The target was a GntR family transcriptional regulator from Eubacteriales. Its binding site was a largely helical surface, with hydrophobic side chains bordered by charged and polar ones.

Target sequence: MPIPVKKKEEKPQTAKERVYAAVREWIIDGTLQPGEQILDQEIAEYFSVSRTPVREAIQMLADQKLVEIQPGKATRVTKISLEEAMSNYRVAAELSAMALEMAYPKLTAAVLDELQQIDHDFSIAGRSRNVKAAEALDAQFHHRIFELAGNYFLGEFARILESHSQRVENLYFSQNDELSFQSHQDILRALRQKDLPAAKSAMRHNWLHTVELIKENQARSAL

The starting design was an 85-residue minibinder: SRSLQAQLAESFLKKLRDFLEKLKKNLSKDEFKRVLRENRSEFEDLFRALFIMIDDLKDPDDRKELREQVRKLRDDFYRVINDER

Modelled complex:
């Protein structure tokens, strides 16, 4: 057959979705700095769209606390202190351990192989210093576990915590080549050994490693 | 003045409360009760997640206030699923 079989149709992104994805990326990678004003008309002009999808995208960002909207005040990128960053990692550690336990009955050998492949690609991206790909693959690893945990609201909140974690990583660590890409191998090893307590402990450490780095930097500064 | 983590916990609590109110408005009393009972463990996990978030807050007044709000929502939830009519 000289003409190949048609590829599966993909849904086009709406204007709102395009604006949301781009502005979120700018906040996370630091192109839009904490406290920086966001002007819906400038964004609408940049994307050649009306103000409506821009306002809708900004509201989505505000729901995730990436921006702050107040009546009669400018819309601004939210600030995150180092104490708030450490809290984000501590909460993510505990919610991820909880999600892992909830997902545990569904972690078949095939699922573990899938997670192993995600971690393999993550390690390659980390060694190549491809920060954006490494962050996406880390998010994919954790998202798969929250998806198997089977709770829609918990999954939605996990995505919000991941956005703030990525923002902290980009604002605090990546600029100095100090970014640490914590491997998921200890989690996977414990899961293959059917040792759920060890897997949950490894999951917590996967998140808490960054808290320890922040504390070490604060201790050195105090000297 | 509320920390980002307190605002996130409050936002999550509001989303869950609003979802439960939407179910209550759109379902009959028997359907609402049935949906909550069939998803009991999922809601219990969400209450647990909220307590995890709130218990990490540094401000003791925020912890106390938000913990009380979660307790009230959880007590209302159990009142519904335990209602025998």
């Amino acid at each position: 057959m000289p003409i190949p079989v048609k590829k599966k149709e993909e849904k086009p992104q709406t204007a709102k979705e395009r604006v949301y994805a781009a502005v979120r990326e700018w906040i996370i990678d630091g192109t839009l700095q904490p406290g920086e004003q966001i002007l819906d008309q400038e964004i609408a002009e940049y994307f050649s769209v009306s103000r409506t999808p821009v306002r809708e995208a900004i509201q989505m960002l505000a729901d995730q606390k990436l921006v702050e909207i107040q009546p009669g005040k400018a819309t601004r990128v939210t600030k995150i202190s180092l104490e708030e960053a450490m809290s984000n990692y501590r909460v993510a550690a505990e919610l991820s351990a909880m999600a892992l336990e909830m997902a545990y009955p569904k972690l078949t050998a095939a699922v573990l192989d899938e997670l192993q492949q995600i971690d393999h690609d993550f390690s390659i991206a980390g060694r190549s210093r491809n920060v954006k790909a490494a962050e996406a693959l880390d998010a994919q690893f954790h998202h798969r576990i929250f998806e198997l945990a089977g709770n829609y609201f918990l999954g939605e909140f996990a995505r919000i915590l991941e956005s703030h974690s990525q923002r902290v990583e980009n604002l605090y660590f990546s600029q100095n080549d100090e970014l640490s890409f914590q491997s998921h191998q200890d989690i996977l090893r414990a899961l293959r050994q059917k040792d759920l307590p060890a897997a949950k402990s490894a999951m917590r450490h996967n998140w808490l490693h960054t808290v320890e780095l922040i504390k070490e930097n604060q201790a050195r500064s105090a000297l | 003045s509320r920390s980002l983590q307190a605002q996130l916990a409050e936002s999550f609590l509001k989303k869950l409360r609003d979802f439960l109110e939407k179910l209550k408005k759109n379902l009959s009393k028997d359907e609402f009760k049935r949906v909550l009972r069939e998803n009991r463990s999922e809601f219990e996990d969400l209450f647990r997640a909220l307590f995890i978030m709130i218990d990490d807050l540094k401000d003791p007044d925020d912890r106390k206030e938000l913990r009380e709000q979660v307790r009230k929502l959880r007590d209302d939830f159990y009142r519904v699923i335990n209602d025998e009519r």

The binder's first helix lay along target Lys65, Glu84, Phe153 and Phe157, while its second ran from target Asn151 past Met98 and Val91 to Arg90. Each candidate carried mutations in the binder and was compared with the best design so far. All structures and binding outcomes here came from calculation, not experiment.

## Candidate 1: Leu4Gly

Leu4Gly removed a side chain that rested against target Lys65, Ile80, Glu84 and His164. The result was a predicted loss. Glycine kept only the backbone hydrogen bond to Glu84, suggesting that leucine's nonpolar bulk mattered, although glycine may also have loosened the helix.

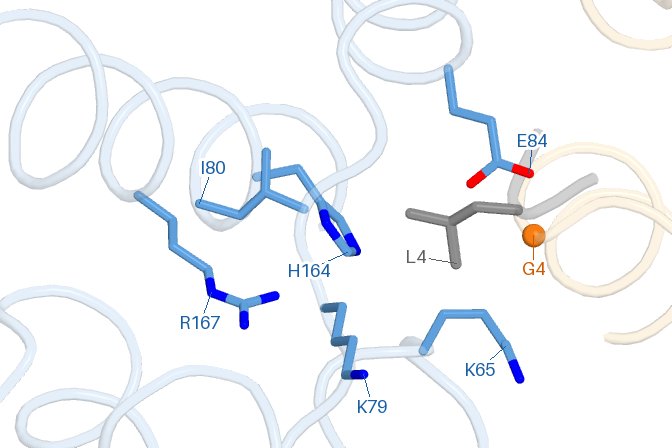
Leu4Gly near target Lys65, Ile80, Glu84 and His164, with the old side chain gray, the new residue orange and target residues blue. These views use one predicted model apiece and draw its polar contacts as dashes; a bond that most other predictions lack is treated as absent in the text.

## Candidate 2: Gln7Lys, Leu8Val, Glu42Asp

Gln7 and Leu8 both touched target Lys65, Leu8 also met Phe157, and the backbone of Glu42 hydrogen-bonded to target Asn151. With Gln7Lys, Leu8Val and Glu42Asp, the design ranked worse. Lys7 only grazed the target, but Val8 added Ile160 and Asp42 kept the backbone bond. No single mutation could be blamed.

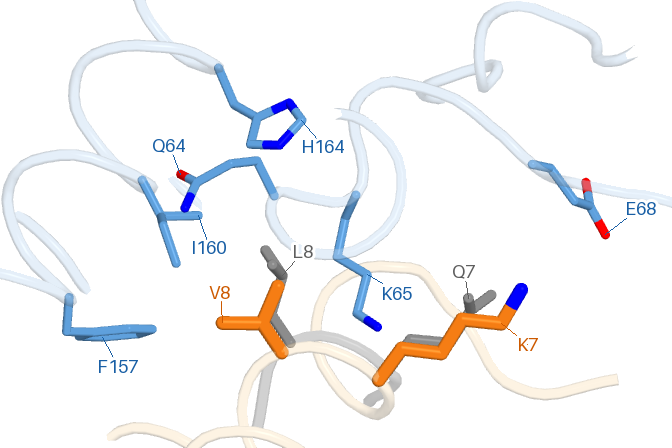
Leu8Val and Gln7Lys near target Lys65, Glu68, Phe157 and Ile160.

## Candidate 3: Gln5Tyr, Glu42His, Ala49Lys

Gln5Tyr replaced a hydrogen bond donor to the backbone of target Glu84, while Glu42His and Ala49Lys altered the neighbors of target Asn151 and Met98, respectively. The calculation strongly disfavored the combination. It could not place the binder reliably, so the cause remained unclear.

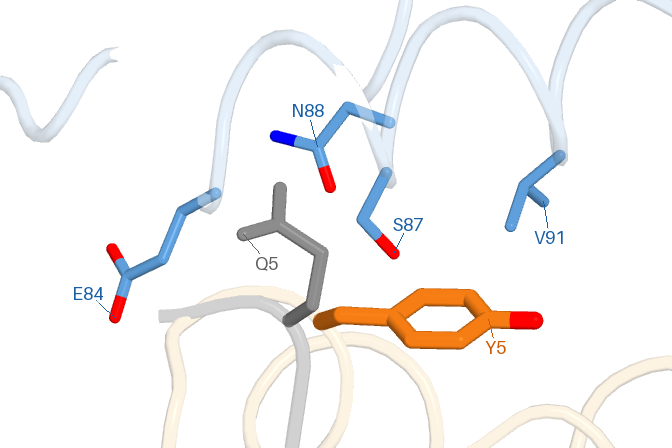
Gln5Tyr near target Glu84, Ser87 and Asn88.

## Candidate 4: Leu8Phe, Glu42Asp, Arg48Val

Leu8Phe enlarged a residue touching target Lys65 and Phe157, Glu42Asp shortened the one by Asn151, and Arg48Val shortened one lying against Met98. A large predicted loss followed, with no trustworthy complex. Crowding by the ring or valine's poor fit to a helix might have contributed.

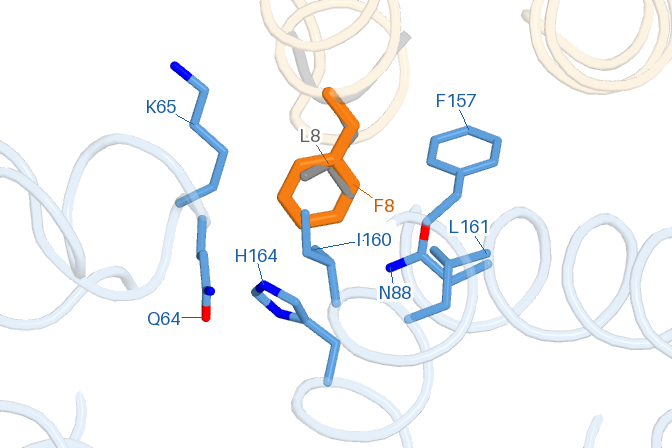
Leu8Phe near target Lys65, Phe157 and Ile160.

## Candidate 5: Ser3Thr, Leu46Val, Ala49Lys

Ser3 touched target Glu84, Leu46 met Asn151, Phe153 and Leu154, and Ala49 faced Met98. Together, Ser3Thr, Leu46Val and Ala49Lys ranked far worse, and the binding mode became uncertain. Ala49Lys had now appeared in two such candidates, making a long, charged side chain there a suspect.

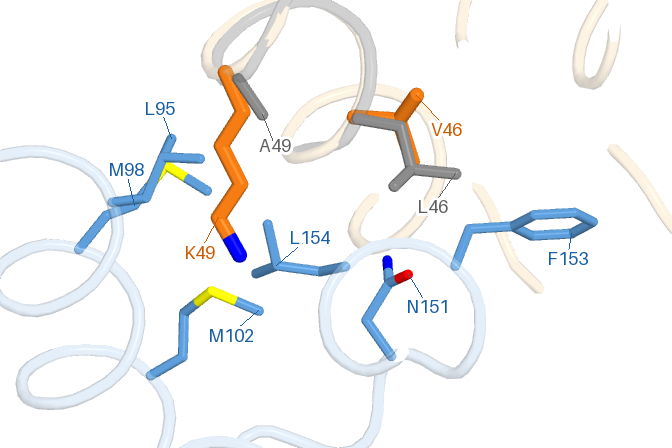
Leu46Val and Ala49Lys, overlaid on the earlier design's pose, near target Met98, Phe153 and Leu154.

## Candidate 6: Ile52Val

Ile52Val trimmed one carbon from a side chain contacting target Glu94 and Leu95. The calculation disfavored it. Valine reached the same residues, so the contacts offered little explanation; perhaps it filled the space less completely.

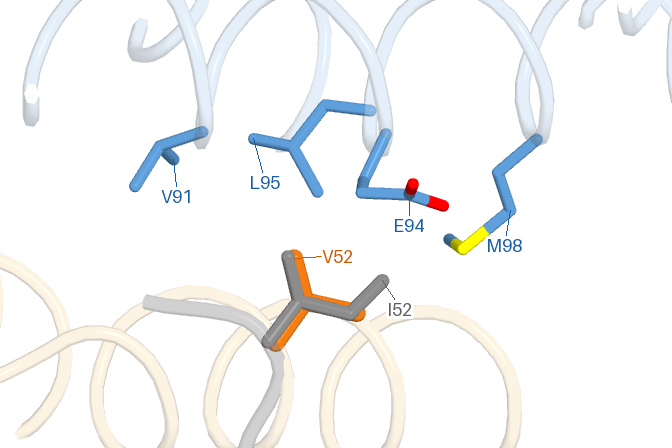
Ile52Val near target Glu94 and Leu95.

## Candidate 7: Lys15Tyr

Lys15Tyr put an aromatic ring where lysine had only brushed target Phe153 and Ile160. The ranking was essentially unchanged. Tyrosine settled against Phe153, but binder Gln5 lost its hydrogen bond to target Glu84, possibly offsetting the new contact. The mutation was not kept.

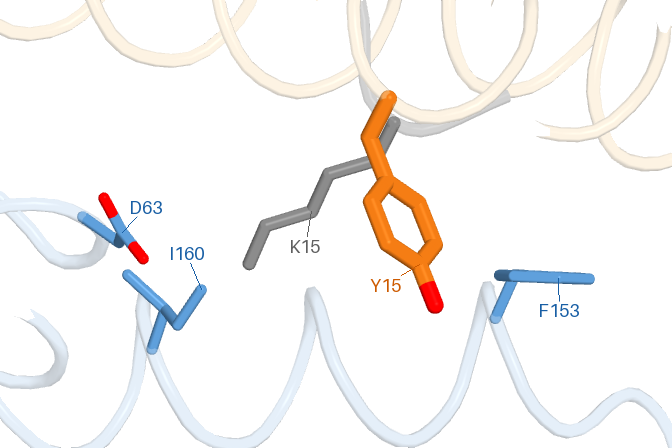
Lys15Tyr near target Phe153 and Ile160.

## Candidate 8: Ala49Gln

Ala49Gln lengthened the small side chain facing target Met98. On its own it caused a large predicted loss and left no reliable placement. This suggested that the hydrophobic surface there had little room for a larger side chain, charged or not.

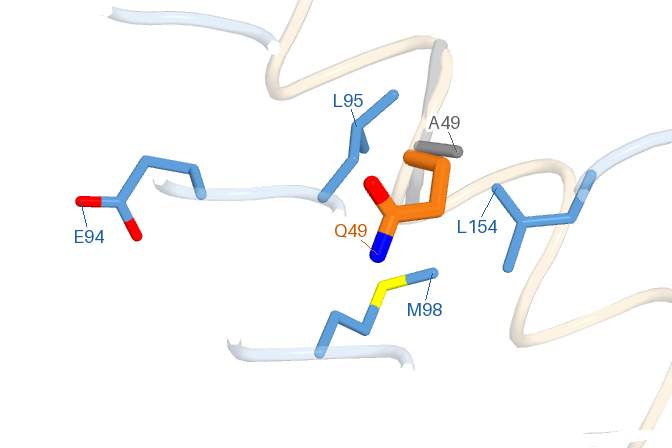
Ala49Gln, overlaid on the earlier design's pose, near target Leu95, Met98 and Leu154.

## Candidate 9: Leu46Ile

Leu46Ile moved the branch point of a side chain touching target Asn151, Phe153 and Leu154. This candidate ranked better and became the best design so far. Isoleucine gave up Leu154, but binder Leu16 now reached target Phe153, and binder Ala49 and Leu50 reached Phe157. The new shape probably let both helices settle around these aromatic rings.

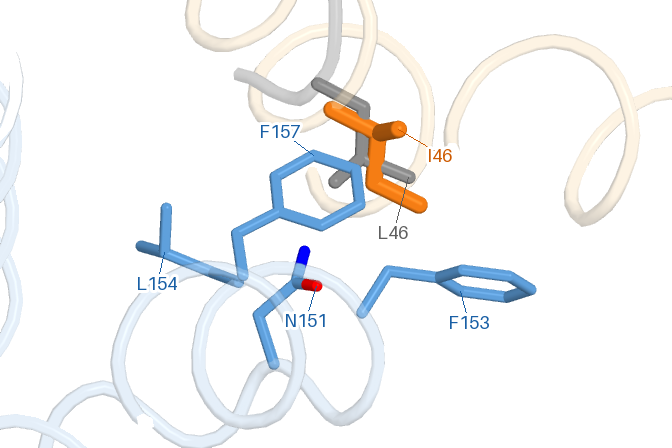
Leu46Ile near target Asn151, Phe153, Leu154 and Phe157.

## Candidate 10: Gln5Leu

In the design now carrying Ile46, Gln5 lay against target Ser87 and Asn88. Gln5Leu made no clear difference to the prediction and was set aside. Leucine touched target Val91 instead, apparently exchanging polar neighbors for a nonpolar one of similar value.

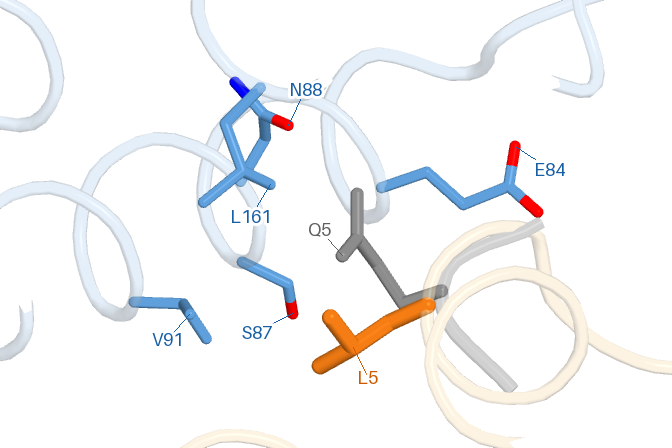
Gln5Leu near target Ser87, Asn88 and Val91.

## Candidate 11: Leu4Ile, Phe12Tyr, Ala49Glu

Leu4Ile reshaped the residue by target Ile80 and His164, Phe12Tyr added a hydroxyl near Phe157 and Ile160, and Ala49Glu put a charge beside Phe157. The design ranked far worse, with no dependable model of the complex. Enlarging position 49 was a plausible cause, though not an isolated one.

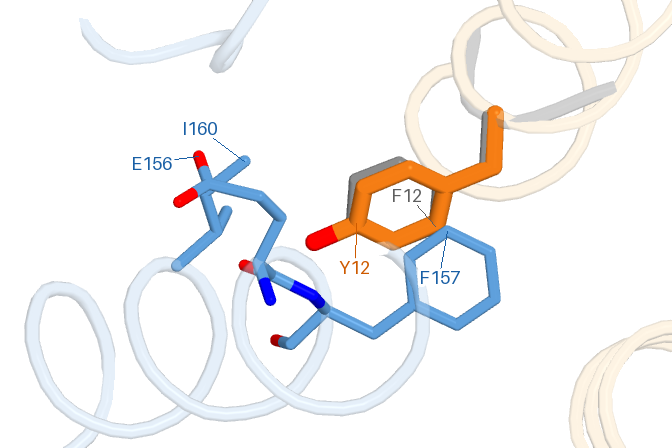
Phe12Tyr, overlaid on the earlier design's pose, near target Glu156, Phe157 and Ile160.

## Candidate 12: Leu4Glu, Asp45Leu, Met53Ile

Leu4 touched target Lys65, Ile80, Glu84 and His164; Asp45 met Met98 and Met102; and Met53 met Val91 and Phe157. Leu4Glu, Asp45Leu and Met53Ile were strongly disfavored by the calculation. Leu45 added Asn151, but Ile53 lost Val91 and Glu4 retained only Glu84, a like charge. Lost hydrophobic packing may have outweighed the additions.

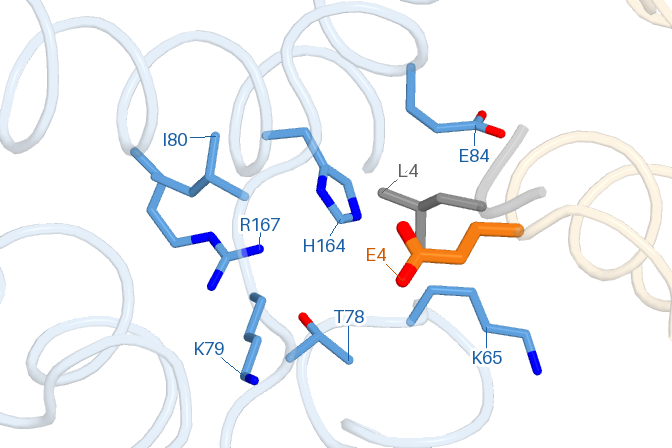
Leu4Glu near target Lys65, Ile80, Glu84 and His164.

## Candidate 13: Met53Tyr

Met53Tyr replaced a flexible side chain contacting target Val91 and Phe157. The predicted loss was large. Tyrosine kept both partners and added Leu161, yet binder Phe12 lost target Ile160 and binder Ala49 lost Phe157. The rigid ring probably disturbed the packing around it.

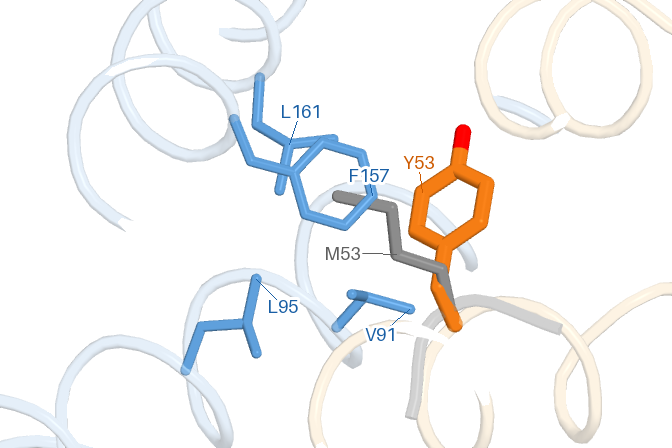
Met53Tyr near target Val91, Phe157 and Leu161.

## Candidate 14: Glu42Leu, Ala49Val, Met53Val

Glu42Leu changed the residue hydrogen-bonded to target Asn151, while Ala49Val and Met53Val changed two neighbors of Phe157. This set ranked far worse. Val49 added target Leu95, Met98 and Leu154, but the bond at position 42 disappeared and Val53 lost Val91. Contacts also vanished along the first helix, as though the binder had been wedged out of place.

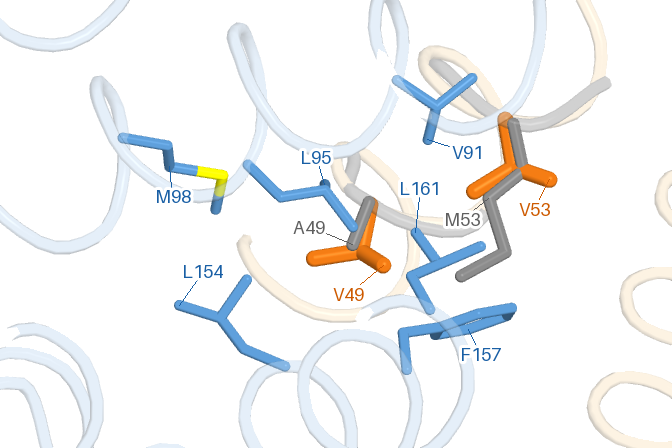
Ala49Val and Met53Val near target Val91, Leu95, Met98 and Phe157.

## Candidate 15: Lys15Arg, Leu16Phe, Arg48Lys

Lys15 skimmed target Phe153, Leu16 rested on the same ring, and Arg48 lay against Met98. Lys15Arg, Leu16Phe and Arg48Lys brought a predicted gain, and all were carried forward. Phe16 and Lys48 kept those partners, Arg15 came lightly against target residues including Asp63 and Glu156, and binder Phe12 gained target Leu161. Aromatic packing and favorable charge may have helped, but the credit could not be divided.

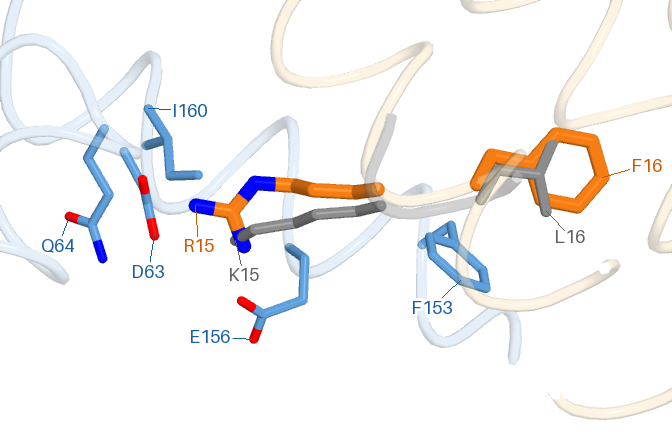
Lys15Arg and Leu16Phe near target Asp63, Phe153 and Glu156.

## Candidate 16: Gln5Asn, Phe12Met, Met53Leu

In this new best design, Gln5 touched target Glu84, Ser87 and Asn88; Phe12 met Phe157, Ile160 and Leu161; and Met53 met Val91. Gln5Asn, Phe12Met and Met53Leu ranked about level with it and were not retained. Asn5 added hydrogen bonds to Ser87 and Asn88, Met12 kept the same partners, and Leu53 added Leu95. Each replacement preserved polar or nonpolar character, which may explain the tolerance.

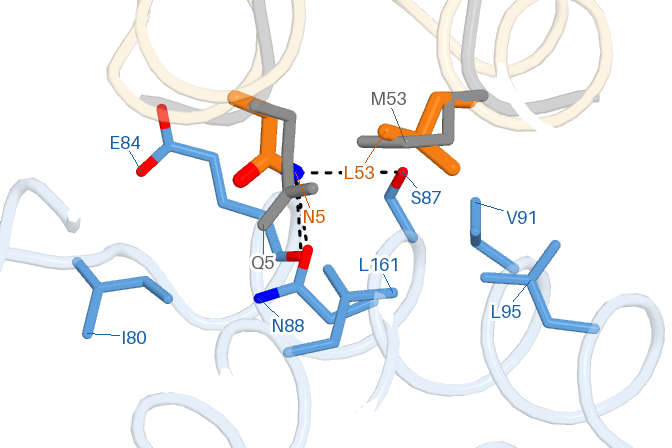
Gln5Asn and Met53Leu near target Ser87, Asn88, Val91 and Leu95.

## Candidate 17: Gln7Lys

Gln7Lys, this time alone, altered a residue touching target Lys65. The calculation showed no preference, and glutamine stayed. Lysine kept the contact, perhaps because flexible chains can hold like charges apart. This hinted that the other mutations caused the predicted loss in candidate 2, although the background had changed.

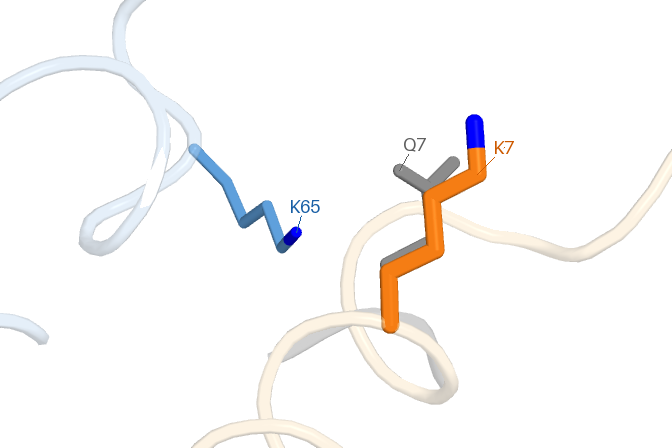
Gln7Lys beside target Lys65.

## What the predictions favored

The best design overall was candidate 15, carrying Lys15Arg, Leu16Phe, Leu46Ile and Arg48Lys. It ranked far better than the start, and its interface was predicted with confidence.

Final sequence: SRSLQAQLAESFLKRFRDFLEKLKKNLSKDEFKRVLRENRSEFEDIFKALFIMIDDLKDPDDRKELREQVRKLRDDFYRVINDER

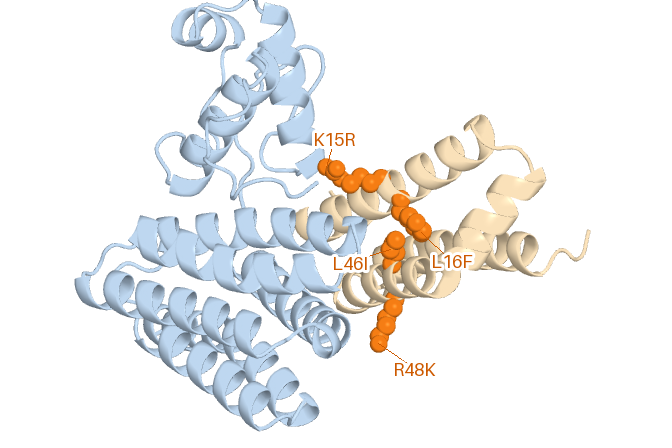
The final complex, with the target pale blue, the binder pale orange and side chains that differ from the start as orange spheres.

The predictions favored a closely fitted hydrophobic core around target Phe153 and Phe157, supplied by binder Phe12, Phe16, Phe19, Ile46 and Leu50. Among these, only isoleucine at position 46 was shown to help on its own. They also favored leucine at position 4, beside target Ile80; isoleucine over valine at 52, beside Leu95; and methionine, or possibly leucine, at 53, against Val91.

Polar contacts bordered this core. Binder Gln5 and the Glu42 backbone hydrogen-bonded to target Glu84 and Asn151, while binder Asp56 and Lys58 formed salt bridges with target Arg90 and Glu83, though neither bridge was tested by mutation. Binder positions 5, 7 and 15 tolerated some variety.

The calculation argued against stripping away the side chain at position 4, placing tyrosine at 53, or enlarging Ala49, where every replacement tried came with a large predicted loss. Additional contacts did not by themselves improve a design; the fit of both helices appeared to matter more.